# Mutating a minibinder against a bacterial DUF1844 protein

The site on this bacterial DUF1844 domain-containing protein posed a mixed chemical problem. Its helices presented leucines and isoleucines bordered by charged side chains, while its proline-rich N-terminal tail and a short acidic loop offered exposed backbone carbonyls. A 94-residue minibinder had to cover the greasy surface while accommodating its polar surroundings.

Target sequence: MPGGEPNPGEPPPPTFSSLILSLSTQALFTLGEIAESPDAEPQIDLLAGKQLIDLLGVLQEKTSGNLDAGESELMERILYDLRLRFVEIARRSTARPPEN

Starting binder: MTKKEFIRERREALEREFDDAIRVLREHGISPSLIRRARFGFRIAAALFDLVFGPPASDGPVSPADLRIYDAVANFLNRRNYPAWALVRRLRRS

This is the structural model for those sequences.
């Protein structure tokens, strides 16, 4: 949240957390949570969504033992929530009423 | 402070900052297309906040990890929206 008079020419520097938050934002686009642009309709792309969530999982594995407590907790929260949303959206997208 | 209180207060503050920023942009005649882009940025901010701080499993006290995670989210959102925040700040001073 901005406050006071910060240097207007310099945004906050990127961090590892900013990388996983950026990937999480892209995953939200693929799950139809937000559109890809102000003028587009939200779209569901489950293949792209799975790939982004799996990429975050790879990052979690490759950084295991090398994250601080905040980074580790953030990664766990994001993966848990994205996977839960993915499963729910996949279920709705492929569900059909029983025939019999 | 509890996790639910912390999350609610921060979510409401985000909404207030968003609404105030849009008001400032409109008052200074900023084009509708730029305002749409600013609104889009705030929708992303809200969605990402809700992803990271969705309903807590328990309502214990806020932890040091919660504070660090909030700082990480806030820093990311400030970086993502920096040109818009800088513009709003400049307009408020004029």
């Amino acid at each position: 949240m901005p406050g006071g008079e910060p240097n207007p020419g310099e945004p906050p520097p990127p961090t590892f957390s900013s990388l996983i938050l950026s990937l999480s934002t892209q995953a939200l686009f693929t799950l139809g949570e937000i559109a890809e642009s102000p003028d587009a309709e939200p779209q569901i792309d489950l293949l792209a969504g799975k790939q982004l969530i799996d990429l975050l999982g790879v990052l979690q594995e490759k950084t295991s033992g090398n994250l601080d407590a905040g980074e580790s907790e953030l990664m766990e929260r994001i993966l848990y929530d994205l996977r839960l949303r993915f499963v729910e959206i996949a279920r709705r997208s492929t569900a059909r009423p029983p025939e019999n | 402070m509890t996790k639910k209180e912390f999350i609610r207060e921060r979510r409401e503050a985000l909404e207030r900052e968003f609404d105030d920023a849009i008001r400032v942009l409109r008052e200074h005649g900023i084009s509708p297309s730029l305002i749409r882009r600013a609104r889009f940025g705030f929708r992303i901010a809200a969605a990402l906040f809700d992803l990271v701080f969705g309903p807590p499993a328990s309502d214990g006290p806020v932890s040091p990890a919660d504070l660090r995670i909030y700082d990480a989210v806030a820093n990311f959102l400030n970086r993502r929206n920096y040109p818009a925040w800088a513009l709003v700040r400049r307009l408020r001073r004029s």

None of these binders was made or assayed; all structures and outcomes were computed predictions.

## Round 1: Glu17→Asp, Phe40→Leu, Tyr82→Asn

With these mutations, the binder ranked about level with the starting design, which remained the current lead. In helix 2, Phe40 had covered target loop residues Ala35 through Pro38, whereas leucine reached only Glu36. Positions 17 and 82 lost hold of the target's tail, and binder Arg36 lost its salt bridge to target Asp39. Binder Arg43 gained hydrogen bonds to the backbone of target Ala35 and Glu36, perhaps compensating.

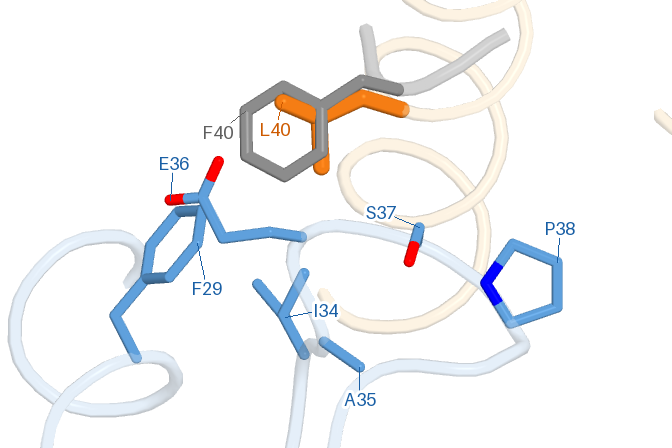
Phe40→Leu beside target Phe29 and Ile34 through Pro38, with the old side chain gray, the new one orange and target residues blue. In every panel, a dashed line is a polar contact in that particular model; only those that persist from model to model count as bonds in the text.

## Round 2: Arg68→Lys

Lysine at this helix 3 position left the ranking essentially unchanged. Arginine had only grazed target Ala69 and Gly70, and lysine, also positive, grazed Gly70, so little seemed to be at stake.

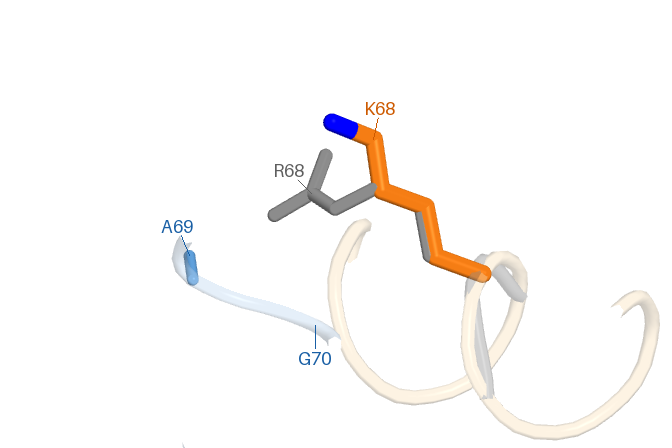
Arg68→Lys with target Ala69 and Gly70.

## Round 3: Tyr82→Leu

The leucine variant ranked alongside the current lead. From helix 3, tyrosine had hydrogen-bonded to the backbone of target Gly9 and lain against Glu10 and Pro11. Leucine cannot make that side-chain bond and settled against target Pro6, suggesting that the tail could accept a nonpolar contact instead.

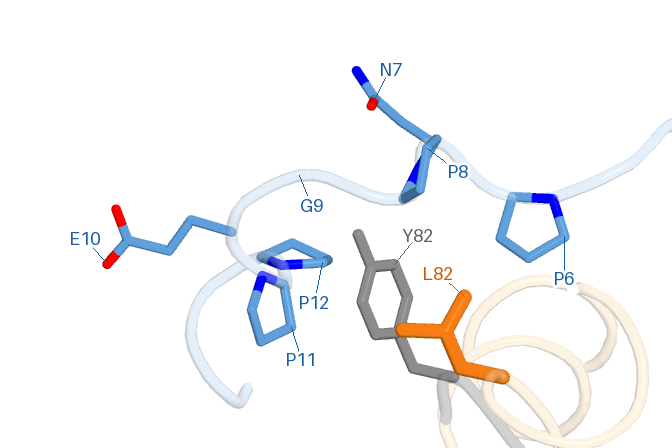
Tyr82→Leu with target Pro6 through Pro12.

## Round 4: Arg79→Gln, Trp85→Tyr, Arg93→His

These helix 3 mutations made no appreciable difference to the ranking. Arg79 had rested on target Pro11, Pro12 and Pro14 and hydrogen-bonded to the Pro12 backbone, while Arg93 had formed a salt bridge with target Glu5. Their replacements kept no stable contact, and position 85 had none before or after. These tail interactions apparently contributed little to predicted binding.

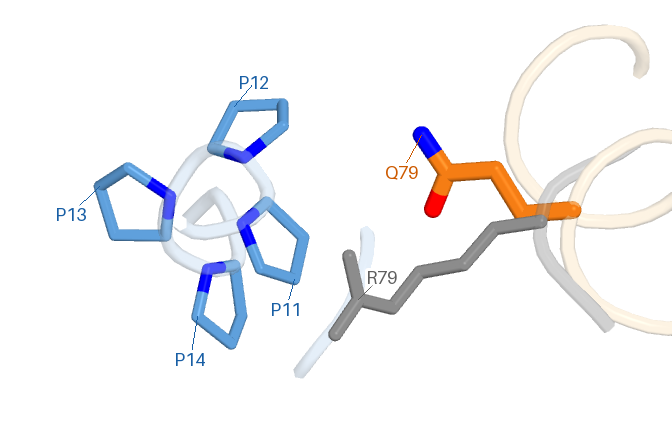
Arg79→Gln with target Pro11 through Pro14.

## Round 5: Glu17→Ala

Alanine in helix 1 ranked neither higher nor lower. Glutamate had leaned on target Met1, while alanine merely brushed Pro2. Contact with the tip of a probably mobile tail appeared dispensable.

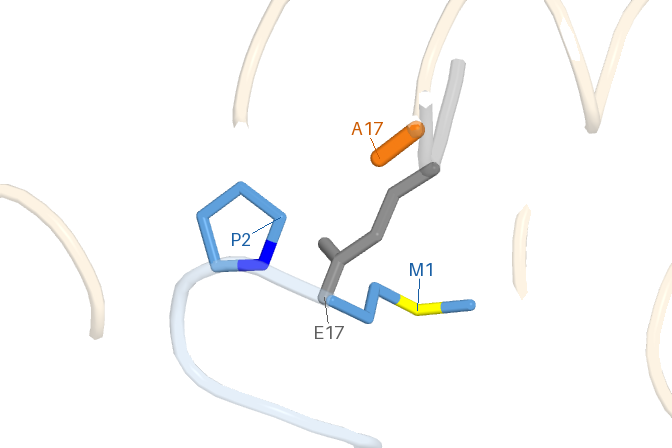
Glu17→Ala with target Met1 and Pro2.

## Round 6: Arg37→Ile, Arg79→Phe, Tyr82→Phe

This combination ranked lower than the current lead. Position 37 skimmed target Pro38 either way. Phe79 retained target Pro11 and Pro12 but lost Pro14 and the backbone hydrogen bond. Phe82, lacking a hydroxyl, gave up the bond to target Gly9 and moved to Asn7.

Each bond had been lost earlier without penalty. Losing both, or adding so much hydrophobic surface near a polar tail, may have mattered, but no single mutation could be blamed.

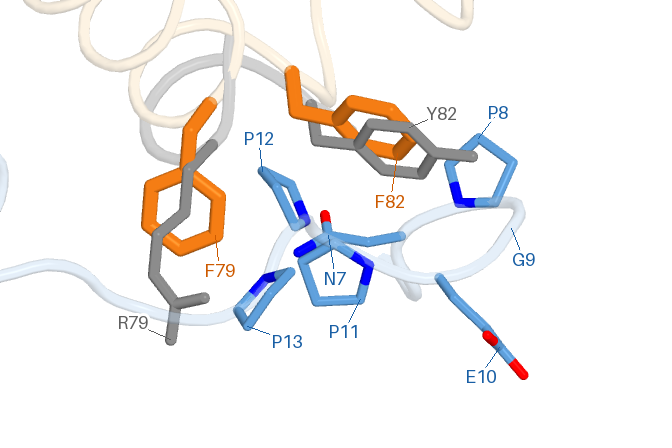
Tyr82→Phe and Arg79→Phe with target Asn7 through Pro13.

## Round 7: Arg43→Lys

The ranking held steady with lysine at this helix 2 position. Both side chains were positive and made only glancing contact with target Ile34, leaving the interface chemistry much the same.

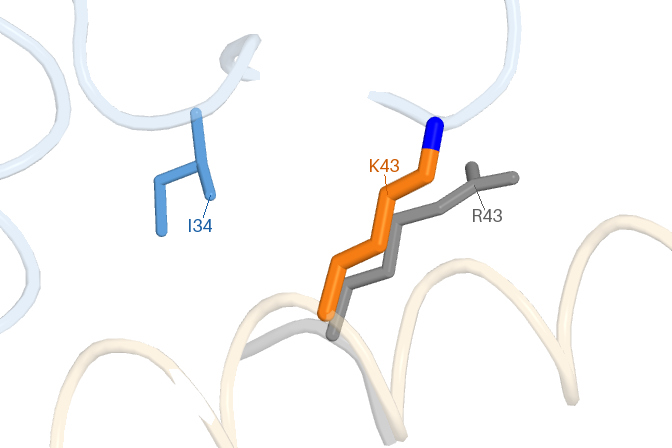
Arg43→Lys with target Ile34.

## Round 8: Phe40→Trp

Tryptophan ranked higher and was carried forward in the current lead. Like phenylalanine, it lay across target Glu36, Ser37 and Pro38, but it also hydrogen-bonded to the backbone of Ala35. Nearby, binder Arg37 now rested against target Pro38.

The indole probably suited this loop because it combines a broad face with an NH donor for an exposed carbonyl. Neither phenylalanine nor the leucine of round 1 offered that donor.

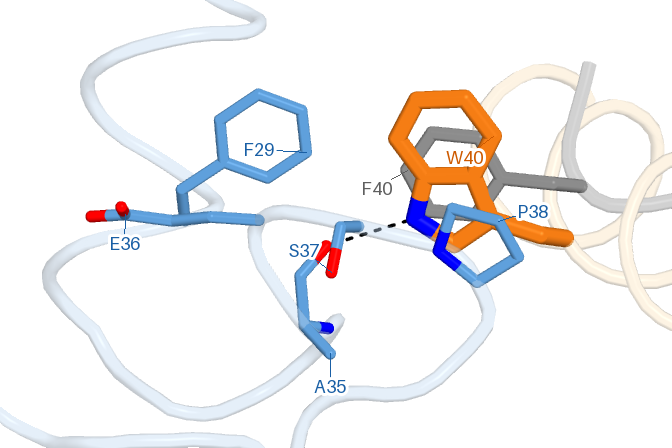
Phe40→Trp with target Phe29 and Ala35 through Pro38.

## Round 9: Ala86→Gln

Glutamine at this helix 3 position ranked on a par with the current lead. Neither residue engaged the target consistently, so the added amide evidently found no partner there.

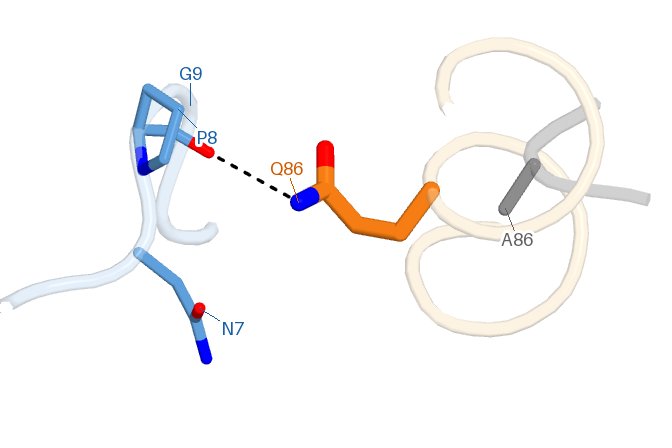
Ala86→Gln with target Asn7, Pro8 and Gly9.

## Round 10: Phe49→Leu, Tyr70→Ser, Phe76→Arg

Together these mutations ranked lower. Positions 49 and 70 both let go of target Met1. In helix 3, Phe76 had covered target Ser18, Leu21 and Ser22, and arginine kept only Leu21 and Ser22. Binder Leu51 also lost target Leu28 and binder Ile69 lost Glu73, although Trp40 and Ile44 gained target Phe29 and Thr25, respectively.

A charge beside target Leu21 may have been unfavorable, or removing the aromatic rings may have loosened the binder's own fold. The grouped mutations left the cause open.

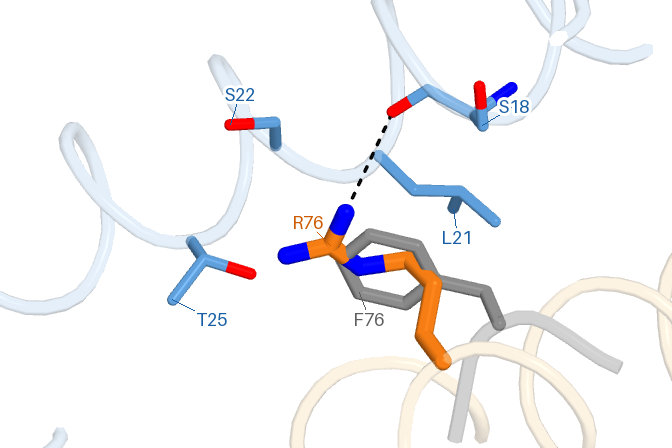
Phe76→Arg with target Ser18, Leu21, Ser22 and Thr25.

## Round 11: Leu48→Val

Shortening this helix 2 side chain left the ranking about where it was. Leucine had touched target Leu21, whereas valine met Thr25, and binder Val52 lost target Ile78. The position seemed to tolerate either aliphatic shape.

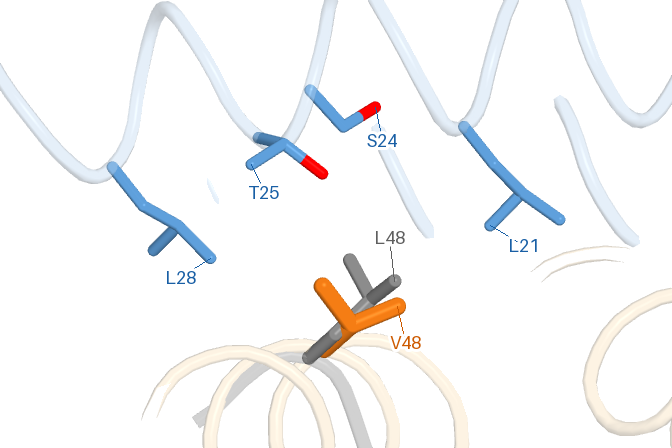
Leu48→Val with target Leu21, Ser24, Thr25 and Leu28.

## Round 12: Ile44→Val, Phe76→Tyr, Tyr82→Arg

The variant carrying these mutations ranked higher and became the current lead. Val44, in helix 2, kept target Phe29 but released Ile34. Tyr76 covered the same target Ser18, Leu21 and Ser22 as phenylalanine. Tyr82 had no longer held a stable contact in the Trp40 design, whereas arginine hydrogen-bonded to the target Gly9 backbone and lay against Pro11. Binder Trp40, Leu48 and Asn78 gained target Phe29, Leu28 and Pro6, respectively.

The smaller valine may have let its neighbors settle closer, tyrosine may have suited the serine-lined surface, and arginine's long, positive side chain may have fitted the acidic tail. None was tried alone, so the credit belonged to the set.

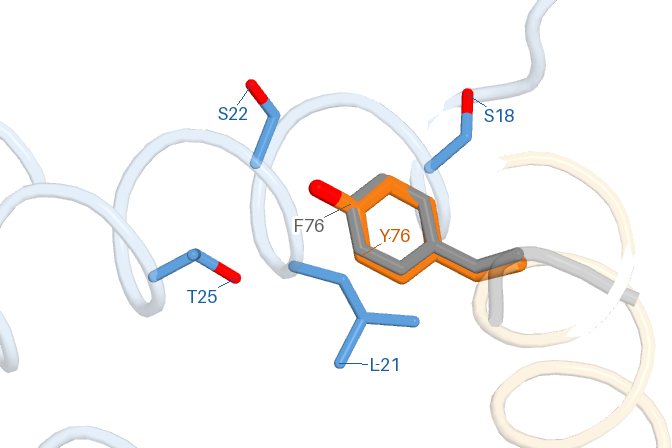
Phe76→Tyr with target Ser18, Leu21, Ser22 and Thr25.

## Round 13: Arg79→Asn

Asparagine ranked much like the current lead. It replaced arginine's hydrogen bond to the target Pro12 backbone with simple packing on that proline. Binder Asn78 and Trp85 lost target Pro6, and Val52 lost Ile78. As in round 4, arginine appeared unnecessary here.

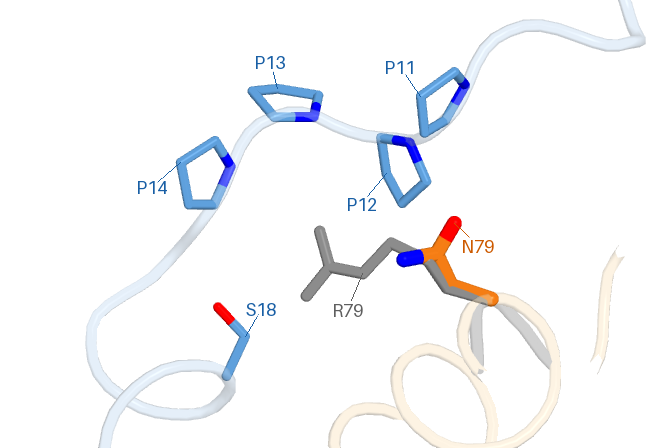
Arg79→Asn with target Pro11 through Pro14 and Ser18.

## Round 14: Ala86→Gln

On the updated binder, this mutation again left the ranking unmoved. Neither alanine nor glutamine held the target. Binder Asn78 and Trp85 slipped off target Pro6, suggesting that those contacts were easily spared.

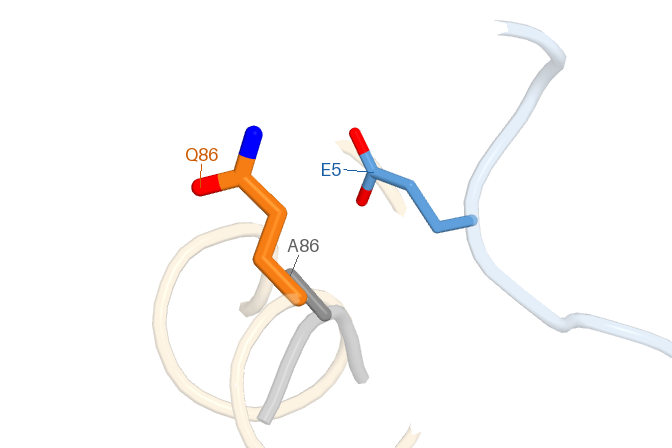
Ala86→Gln with target Glu5.

## Round 15: Pro55→Arg

Arginine in the loop between helices 2 and 3 brought no real change in rank. Proline had made no lasting contact, and arginine only brushed target Asp81 and Leu84. Despite the complementary charge, no salt bridge formed.

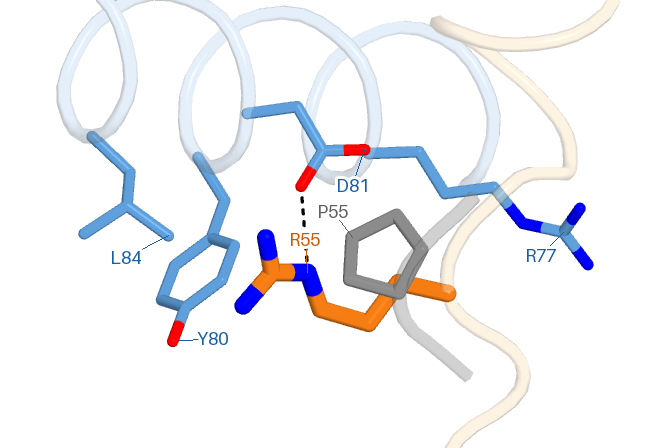
Pro55→Arg with target Arg77, Tyr80, Asp81 and Leu84.

## Round 16: Ala65→Val

This helix 3 variant ranked roughly even with the current lead. Unlike alanine, valine reached target Ala69 and Glu73. However, binder Arg82 lost its bond to target Gly9, and Asn78 and Trp85 lost Pro6. The changes may have offset each other, or all been minor.

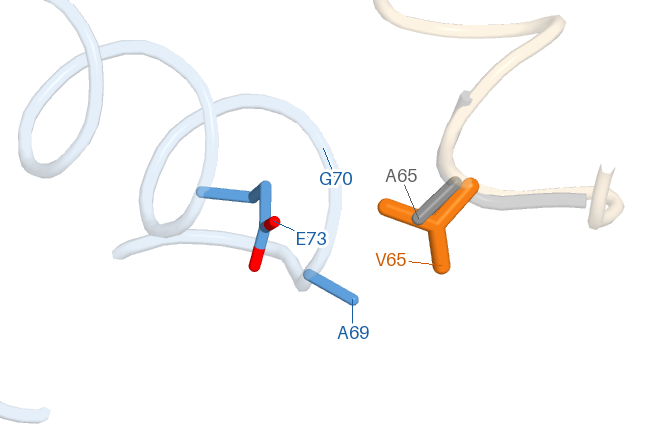
Ala65→Val with target Ala69, Gly70 and Glu73.

## Round 17: Arg10→Tyr

The ranking stayed much the same with tyrosine in helix 1. Arginine had just grazed target Pro2, and tyrosine made no persistent contact. Binder Ala65 picked up target Ala69, without evident benefit.

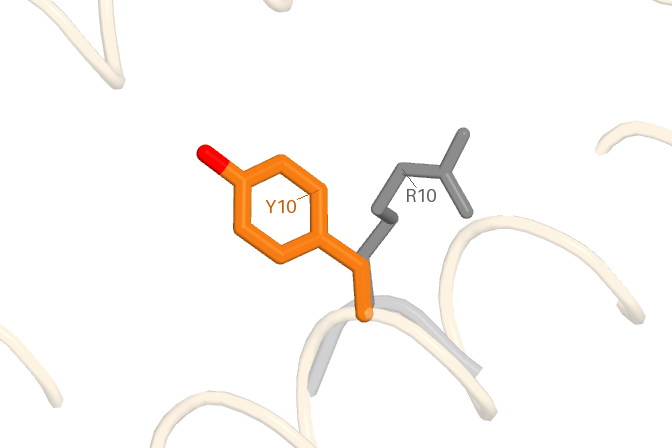
Close-up of Arg10→Tyr, with no target residue near enough to be drawn.

## The resulting binder

The best design came from round 12 and carried Phe40→Trp, Ile44→Val, Phe76→Tyr and Tyr82→Arg. It ranked far higher than the start, with a confidently predicted interface.

Final binder: MTKKEFIRERREALEREFDDAIRVLREHGISPSLIRRARWGFRVAAALFDLVFGPPASDGPVSPADLRIYDAVANYLNRRNRPAWALVRRLRRS

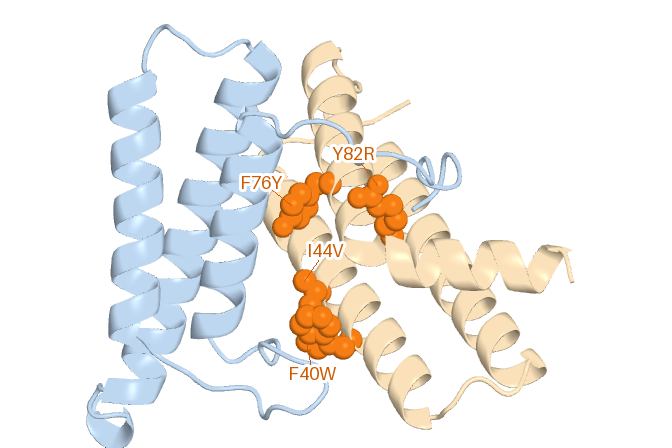
The final complex, with the target pale blue, the binder pale orange and side chains differing from the start shown as orange spheres.

## What this target wanted from a binder

The predictions favored an aliphatic center. Binder Val44, Ala47, Leu48, Leu51, Val52, Ile69 and Val73 covered target Leu21, Leu28, Phe29, Ile34, Leu74, Ile78 and Leu82, although most of these binder positions were never varied.

Around that center, they favored side chains combining packing surface with polar groups. Trp40, lying over the target's acidic loop and bonding to the Ala35 backbone, was the only mutation shown to help on its own. Tyr76 over target Ser18, Leu21 and Ser22, and Arg82 beside Gly9 and Pro11, were favored as a set with Val44.

The predictions argued against making positions 37, 79 and 82 all hydrophobic, and against stripping the aromatic rings from 49, 70 and 76 together. Many individual tail contacts were expendable, and mutations at marginal positions such as 10, 43, 55, 68 and 86 brought no predicted gain in binding.